# A nanobody against an archaeal gelsolin-like domain

A tyrosine, able to offer both an aromatic face and a hydrogen bond, sits on a β-strand of the target, a gelsolin-like domain-containing protein from a Thorarchaeota archaeon. The structures and binding effects described here are computed predictions, not experimental findings.

Target sequence: MATAYQMHDDGTTEEVKFEKSGLSDDGVYCIVDDSSKSIFLWKGRNADVRSKFVGARAASQIRSQHGNGYRVHPIDAGEEPSDFWDSFD

Starting nanobody: QVQLQESGGGLVQAGGSLRLSCAASERTSSISAVGWFRQAPGREREFLAQIILRIGLTYYAESVKDRTTISRDNAKNTVYLEMNNLNADDTGIYFCAAGERGSRVRPDNFAYWGQGTQVTVSS

Predicted starting complex, target first:
Amino acid sequence: MATAYQMHDDGTTEEVKFEKSGLSDDGVYCIVDDSSKSIFLWKGRNADVRSKFVGARAASQIRSQHGNGYRVHPIDAGEEPSDFWDSFD
Amino acid sequence: QVQLQESGGGLVQAGGSLRLSCAASERTSSISAVGWFRQAPGREREFLAQIILRIGLTYYAESVKDRTTISRDNAKNTVYLEMNNLNADDTGIYFCAAGERGSRVRPDNFAYWGQGTQVTVSS
Repeated sequence: MATAYQMHDDGTTEEVKFEKSGLSDDGVYCIVDDSSKSIFLWKGRNADVRSKFVGARAASQIRSQHGNGYRVHPIDAGEEPSDFWDSFD
Repeated sequence: QVQLQESGGGLVQAGGSLRLSCAASERTSSISAVGWFRQAPGREREFLAQIILRIGLTYYAESVKDRTTISRDNAKNTVYLEMNNLNADDTGIYFCAAGERGSRVRPDNFAYWGQGTQVTVSS
């Protein structure tokens, strides 16, 4: 199962439930899916620049901690692949 | 029931380094983060660093980030704190703590605490 972490502009994070309705357009999230070895950097439509920057740095750090098999996938809200929300069951 | 035990404290020379360990009695899915705090006599507990166990993401207090490293060894259920270039102001009791819901820097966000290990920095 995938685990979602909301990124705050002060560098702290909060683990949140990964559901389509649980991600805010105001937020930036790192979604870690071990089955696909993917880190999705999901950026809400209204997310501020600092949070996006913090999120990108965090995604890179998480990838480094998981080794060579993991990849970061930037995603803008509303531009998700068509089956994105169904691929994390 | 999670139990945390710190080790690695003791007397350290100024300019030296410390490496502390925090061993957990068991790993549970409810534990999300481990943090390190310290407390000098007569002062409140001060947040130092934390790590999200599952993903390895770290966060450091600004005052110590340039000389501090937190890391984990999930196979051993152990989290480590390394701090370099110690001075007398680093003297205190160092605690590890575990939280259930991600990263927060306040002590009341951590549900489980170790007993602490004394670090004394001498010149």

Numbering runs sequentially along each chain, without an antibody scheme. Every mutation is in the binder and is made on the current lead, the best design so far.

## Trial 1: G56->K + L57->G

These CDR2 mutations add a charge and remove a hydrophobic side chain. The starting design has no reliable placement, so its contacts are unknown. Predicted binding is weaker. The variant's placement is also uncertain, leaving the loss unexplained.

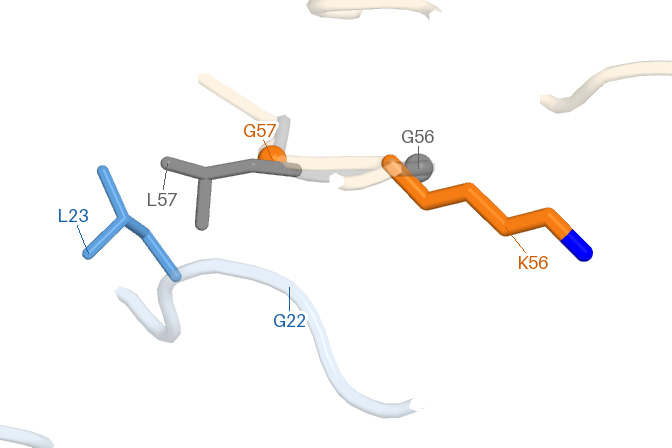
G56->K + L57->G near target G22 and L23, with the old binder laid onto the new pose, old side chains gray, new ones orange and target residues blue. Dashes in these pictures mark polar contacts in a single prediction; the discussion ignores those that don't recur across predictions.

## Trial 2: D108->E

An acidic CDR3 residue, its contacts likewise unknown, grows by one methylene. The mutation is predicted to be neutral and the docking stays unsettled, so the starting design remains the current lead.

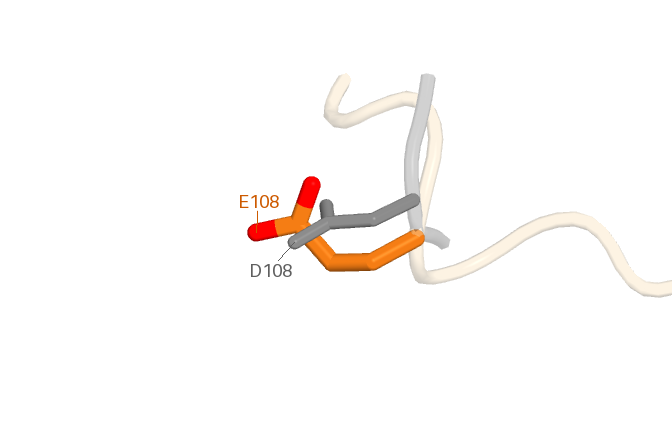
D108->E, with no target residue close enough to draw.

## Trial 3: G99->I

A CDR3 glycine with no assignable contacts becomes a β-branched isoleucine. The variant comes out ahead in the prediction and becomes the current lead. The binder now has a defined pose, yet I99 makes no persistent target contact. It may act indirectly by restricting the loop's flexibility.

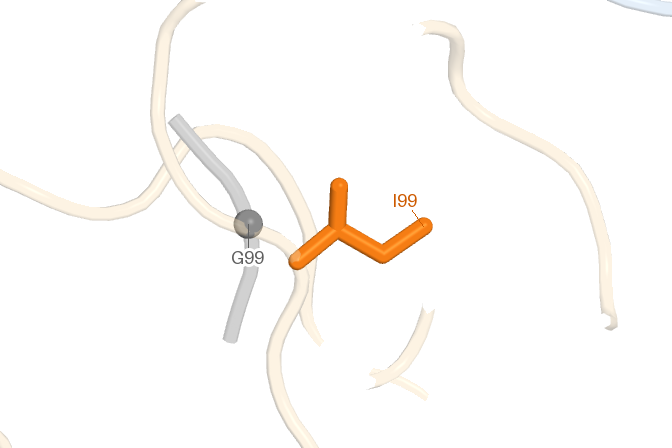
G99->I, with no target residue within drawing range.

## Trial 4: L57->P

In CDR2, L57 rests against the target's strand residue M7 and helical A58, Q61 and I62. With proline, predicted binding is far weaker, and leucine stays. No dependable pose remains. Proline probably cannot reach across this largely nonpolar patch, and it may distort the loop.

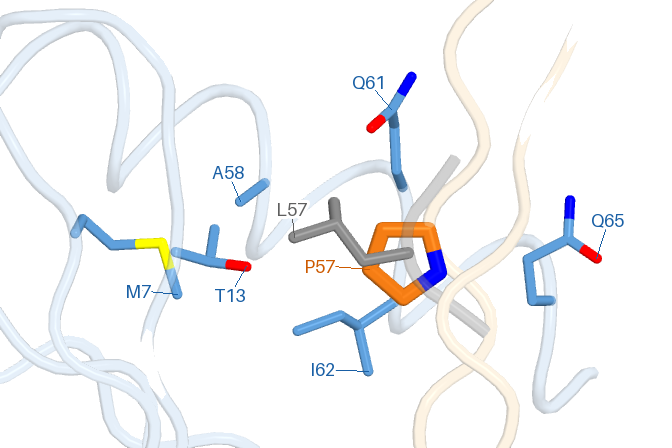
L57->P beside target M7, A58, Q61 and I62.

## Trial 5: D108->E

This mutation recurs with I99 present, where D108 has no lasting contact with the target. Predicted binding is about the same, and the current lead stands. E108 finds no partner either, which probably explains why the added length matters little.

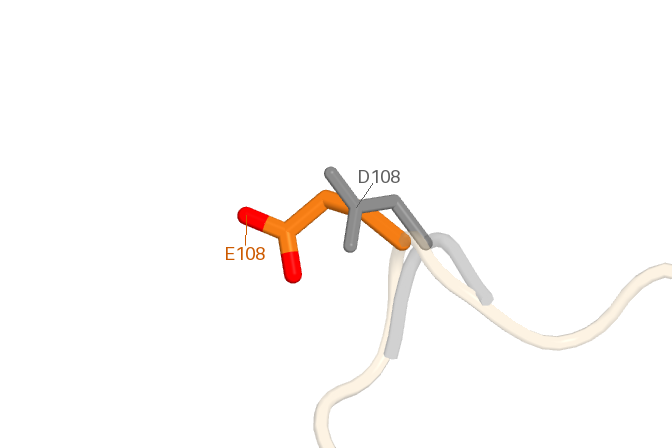
D108->E, with no target residue near enough to show.

## Trial 6: I55->F

I55 in CDR2 nestles among target Y5, V32 and I62, where strands meet helix. The phenylalanine variant is expected to be a far weaker binder and is dropped. Its placement becomes uncertain, suggesting that a rigid ring fits poorly here despite being hydrophobic.

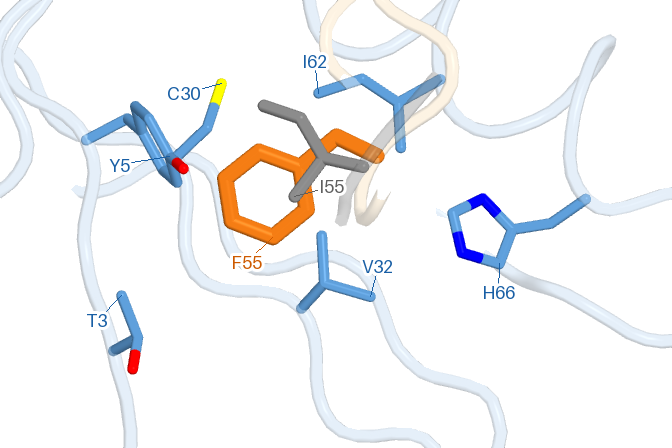
I55->F among target Y5, V32, I62 and H66.

## Trial 7: I55->K

Lysine replaces the same isoleucine against target Y5, V32 and I62. It comes out far behind in the prediction and is not kept. The pose is no longer reliable, plausibly because burying a charge among these side chains is costly.

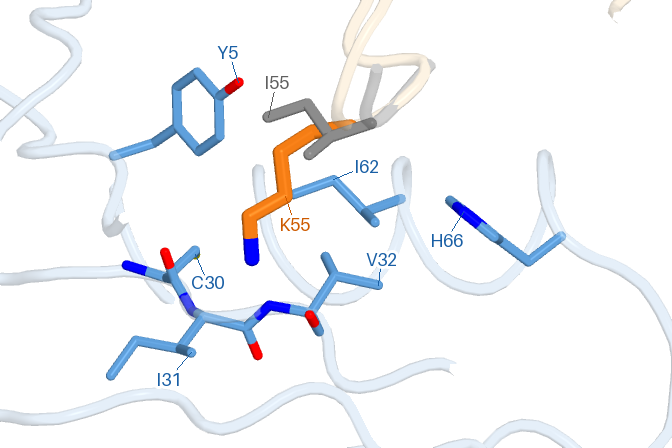
I55->K laid onto the earlier design's pose, near target Y5, V32 and I62.

## Trial 8: I55->Y

The aliphatic side chain touching target Y5, V32 and I62 now gives way to tyrosine. This is predicted to be strongly deleterious, so I55 remains. Again no convincing pose emerges. Together, these substitutions suggest a space suited to a compact, nonpolar side chain.

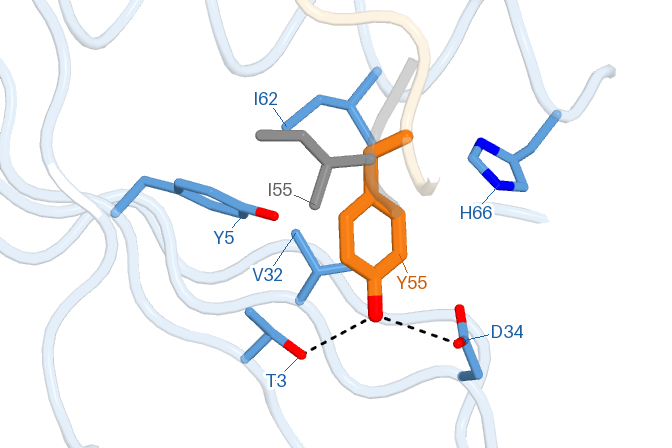
I55->Y near target Y5, V32, D34 and I62.

## Trial 9: I52->V

I52 in CDR2 touches target Y5 and T13, and valine shortens it by one carbon. Predicted binding is stronger, making this the current lead. V52 keeps the Y5 contact and gives up T13, while binder R101 no longer lies close to target K17. Relief of that positive-charge repulsion may contribute, though the contacts do not establish the cause.

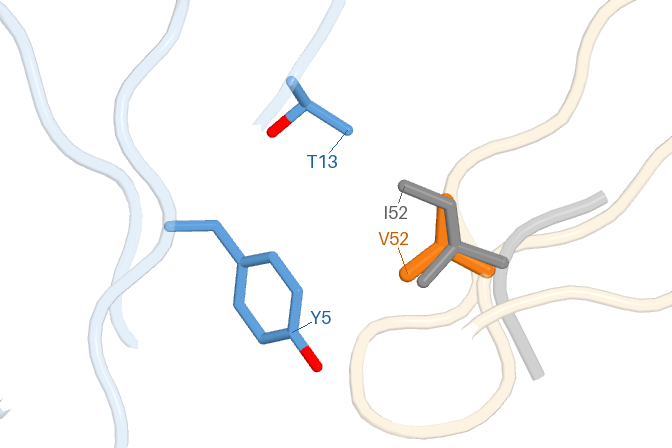
I52->V beside target Y5 and T13.

## Trial 10: V52->F + R104->N

V52 leans on target Y5. R104 in CDR3 lies against target H8 and T12, hydrogen-bonds to them and forms a salt bridge with D10. The pair of mutations is expected to hurt greatly and is discarded. The binder cannot be placed with confidence. Crowding at 52, lost charge and reach at 104, or both could be responsible.

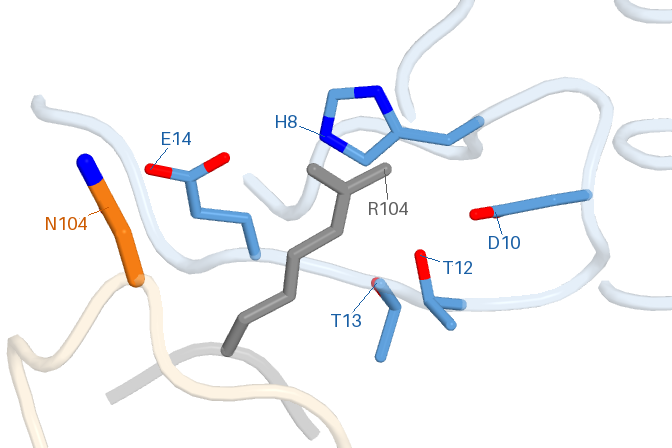
R104->N laid onto the earlier design's pose, near target H8, D10, T12 and E14.

## Trial 11: R101->M

R101 in CDR3 lies along target E15 and forms a salt bridge with it. Methionine, long but uncharged, comes out behind in the prediction, so arginine stays. M101 still touches E15 without the ion pair. Binder R104 gains a salt bridge to target E14, while binder R54 and T58 lose contact with target Y5 and Q65, respectively. The charge at 101 probably supplies something that packing alone cannot.

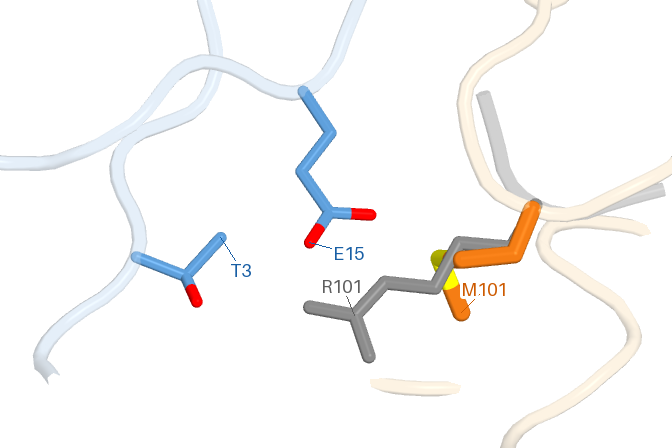
R101->M near target T3 and E15.

## Trial 12: L57->F

L57, now touching target M7, A58 and I62, becomes aromatic. Predicted binding is weaker, and the current lead is unchanged. F57 keeps those partners and adds target T13 and Q61. Binder T58 gains hydrogen bonding to Q61, but binder V105 stops packing against T13. The larger ring may disturb the neighbouring CDR3, so added contacts need not mean a better fit.

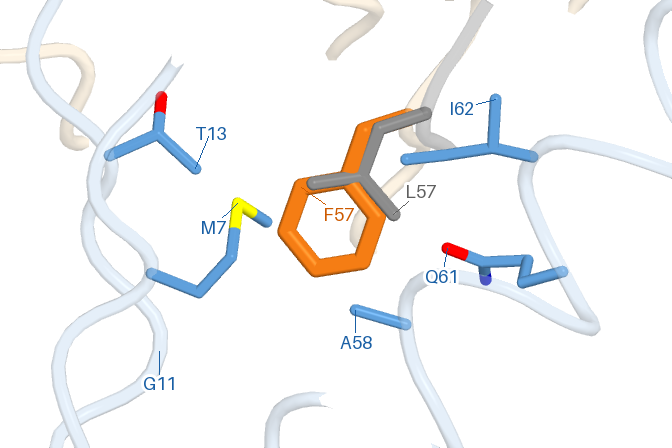
L57->F among target M7, T13, A58, Q61 and I62.

## Trial 13: S29->D + S32->L

Neither of these CDR1 serines holds a steady contact with the target. The double mutant is expected to be a stronger binder and becomes the current lead. D29 remains without a partner, whereas L32 settles against target E15. Binder R104 gains a salt bridge to target E14, and binder R54 leaves target Y5. Leucine may extend the interface along the glutamate's aliphatic stem, but neither mutation is tested alone.

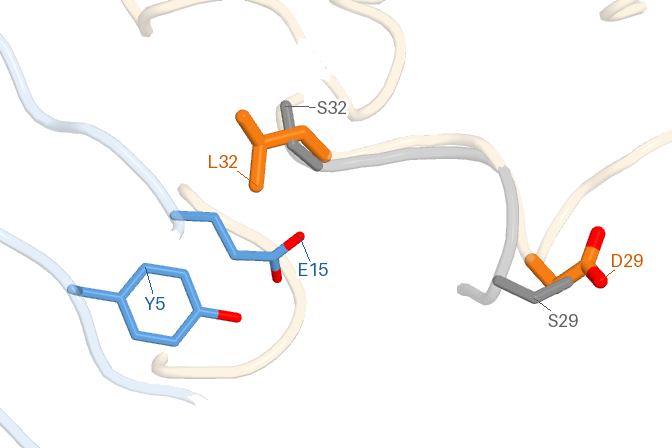
S29->D + S32->L, with target Y5 and E15.

## Trial 14: R54->N + R104->Q

R54 in CDR2 sits near the like-charged target K17. R104 touches target H8 and T12, hydrogen-bonds to T12 and pairs with D10 and E14. Replacing both arginines is predicted to be strongly deleterious, so both stay. N54 hydrogen-bonds to target Y5, and Q104 keeps the T12 bond and touches E14, but the salt bridges vanish. Their loss probably outweighs any relief near K17, although the mutations are not separated.

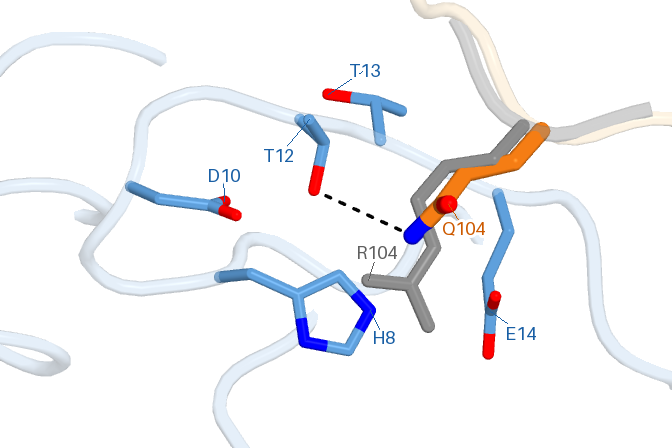
R104->Q beside target H8, D10, T12 and E14.

## Trial 15: L57->A + R101->Y

L57 covers target M7, A58 and I62, while R101 pairs with target E15. The variant falls far behind in the prediction and is set aside. It has no trustworthy pose. Losing both hydrophobic bulk and an ion pair is a plausible cause, with each one's share unknown.

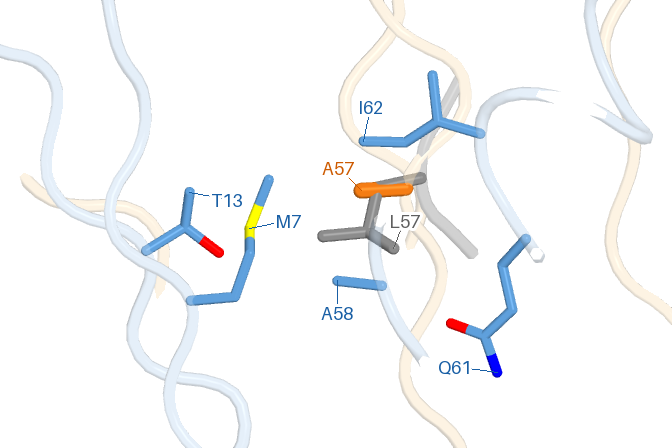
L57->A near target M7, A58 and I62.

## Trial 16: V52->I

V52, resting on target Y5, reverts to isoleucine. The change is predicted to be neutral, and the current lead keeps valine. I52 touches target T13 instead, binder R101 again approaches target K17, and binder T58 loses target Q65. The contacts do not explain why valine's earlier advantage disappears. It may depend on the CDR1 background, and the K17 repulsion alone seems not to be decisive.

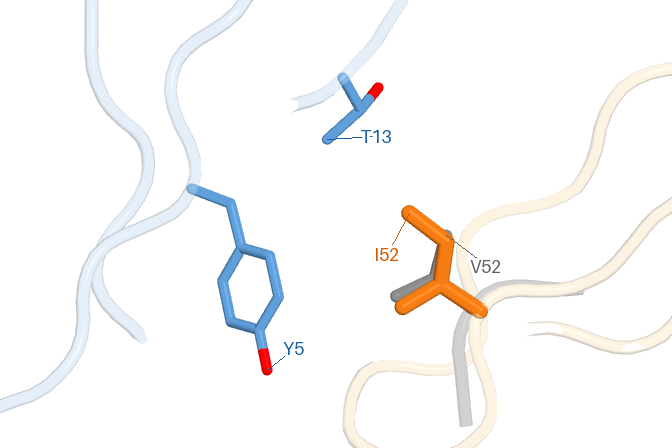
V52->I beside target Y5 and T13.

## Trial 17: R104->H

Only R104 changes, the residue that engages target H8, D10, T12 and E14. With histidine, predicted binding is far weaker, and arginine is retained. H104 touches and hydrogen-bonds to E14 but forms no salt bridge. Shorter and mostly uncharged at neutral pH, it probably cannot span the acidic groups as arginine does.

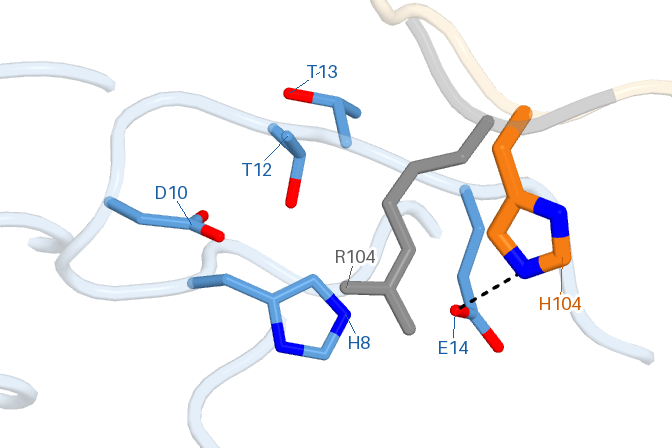
R104->H near target H8, D10, T12 and E14.

## Trial 18: I55->Q + L57->I

I55 contacts target Y5, V32 and I62, and L57 contacts target M7, A58 and I62. Together the mutations are expected to hurt severely, and neither is adopted. The pose becomes unreliable. A polar amide at 55, branching nearer the backbone at 57, or both may spoil the hydrophobic fit.

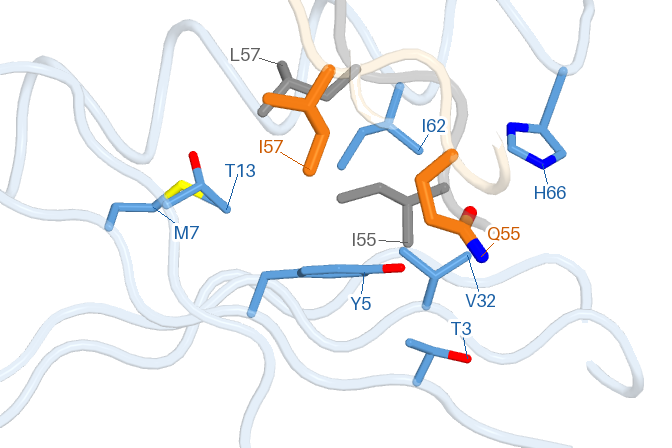
I55->Q + L57->I among target Y5, M7, V32 and I62.

## The final design and what the target favors

The best design is that of trial 13, carrying S29->D + S32->L + I52->V + G99->I. Its predicted binding is far stronger than that of the starting design, and its interface is modelled with moderate confidence.

Final sequence: QVQLQESGGGLVQAGGSLRLSCAASERTDSILAVGWFRQAPGREREFLAQIVLRIGLTYYAESVKDRTTISRDNAKNTVYLEMNNLNADDTGIYFCAAIERGSRVRPDNFAYWGQGTQVTVSS

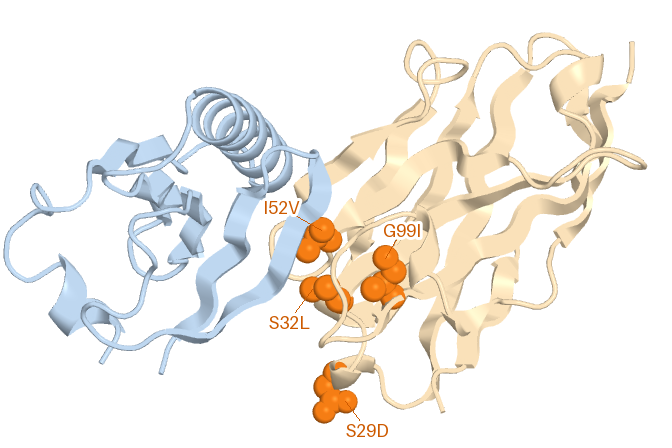
The whole final complex, with the target pale blue, the binder pale orange and side chains that differ from the start as orange spheres.

The predictions favor aliphatic CDR2 side chains where the target's strands meet its helix: I55 against target Y5, V32 and I62, and L57 against target M7, A58 and I62. Binder position 52 accepts valine or isoleucine in the final background.

Along the target's acidic stretch, they favor long, positive CDR3 side chains, with R104 reaching target D10 and E14, and R101 reaching E15. Binder V105 adds a backbone-to-backbone hydrogen bond with target T13, though it is not tested by mutation. The predicted gains arise around this core, from I99, V52 and the D29 and L32 pair.

The predictions argue against rings or lysine at binder position 55, proline or phenylalanine at 57, and removing the positive charge at 101 or, especially, 104.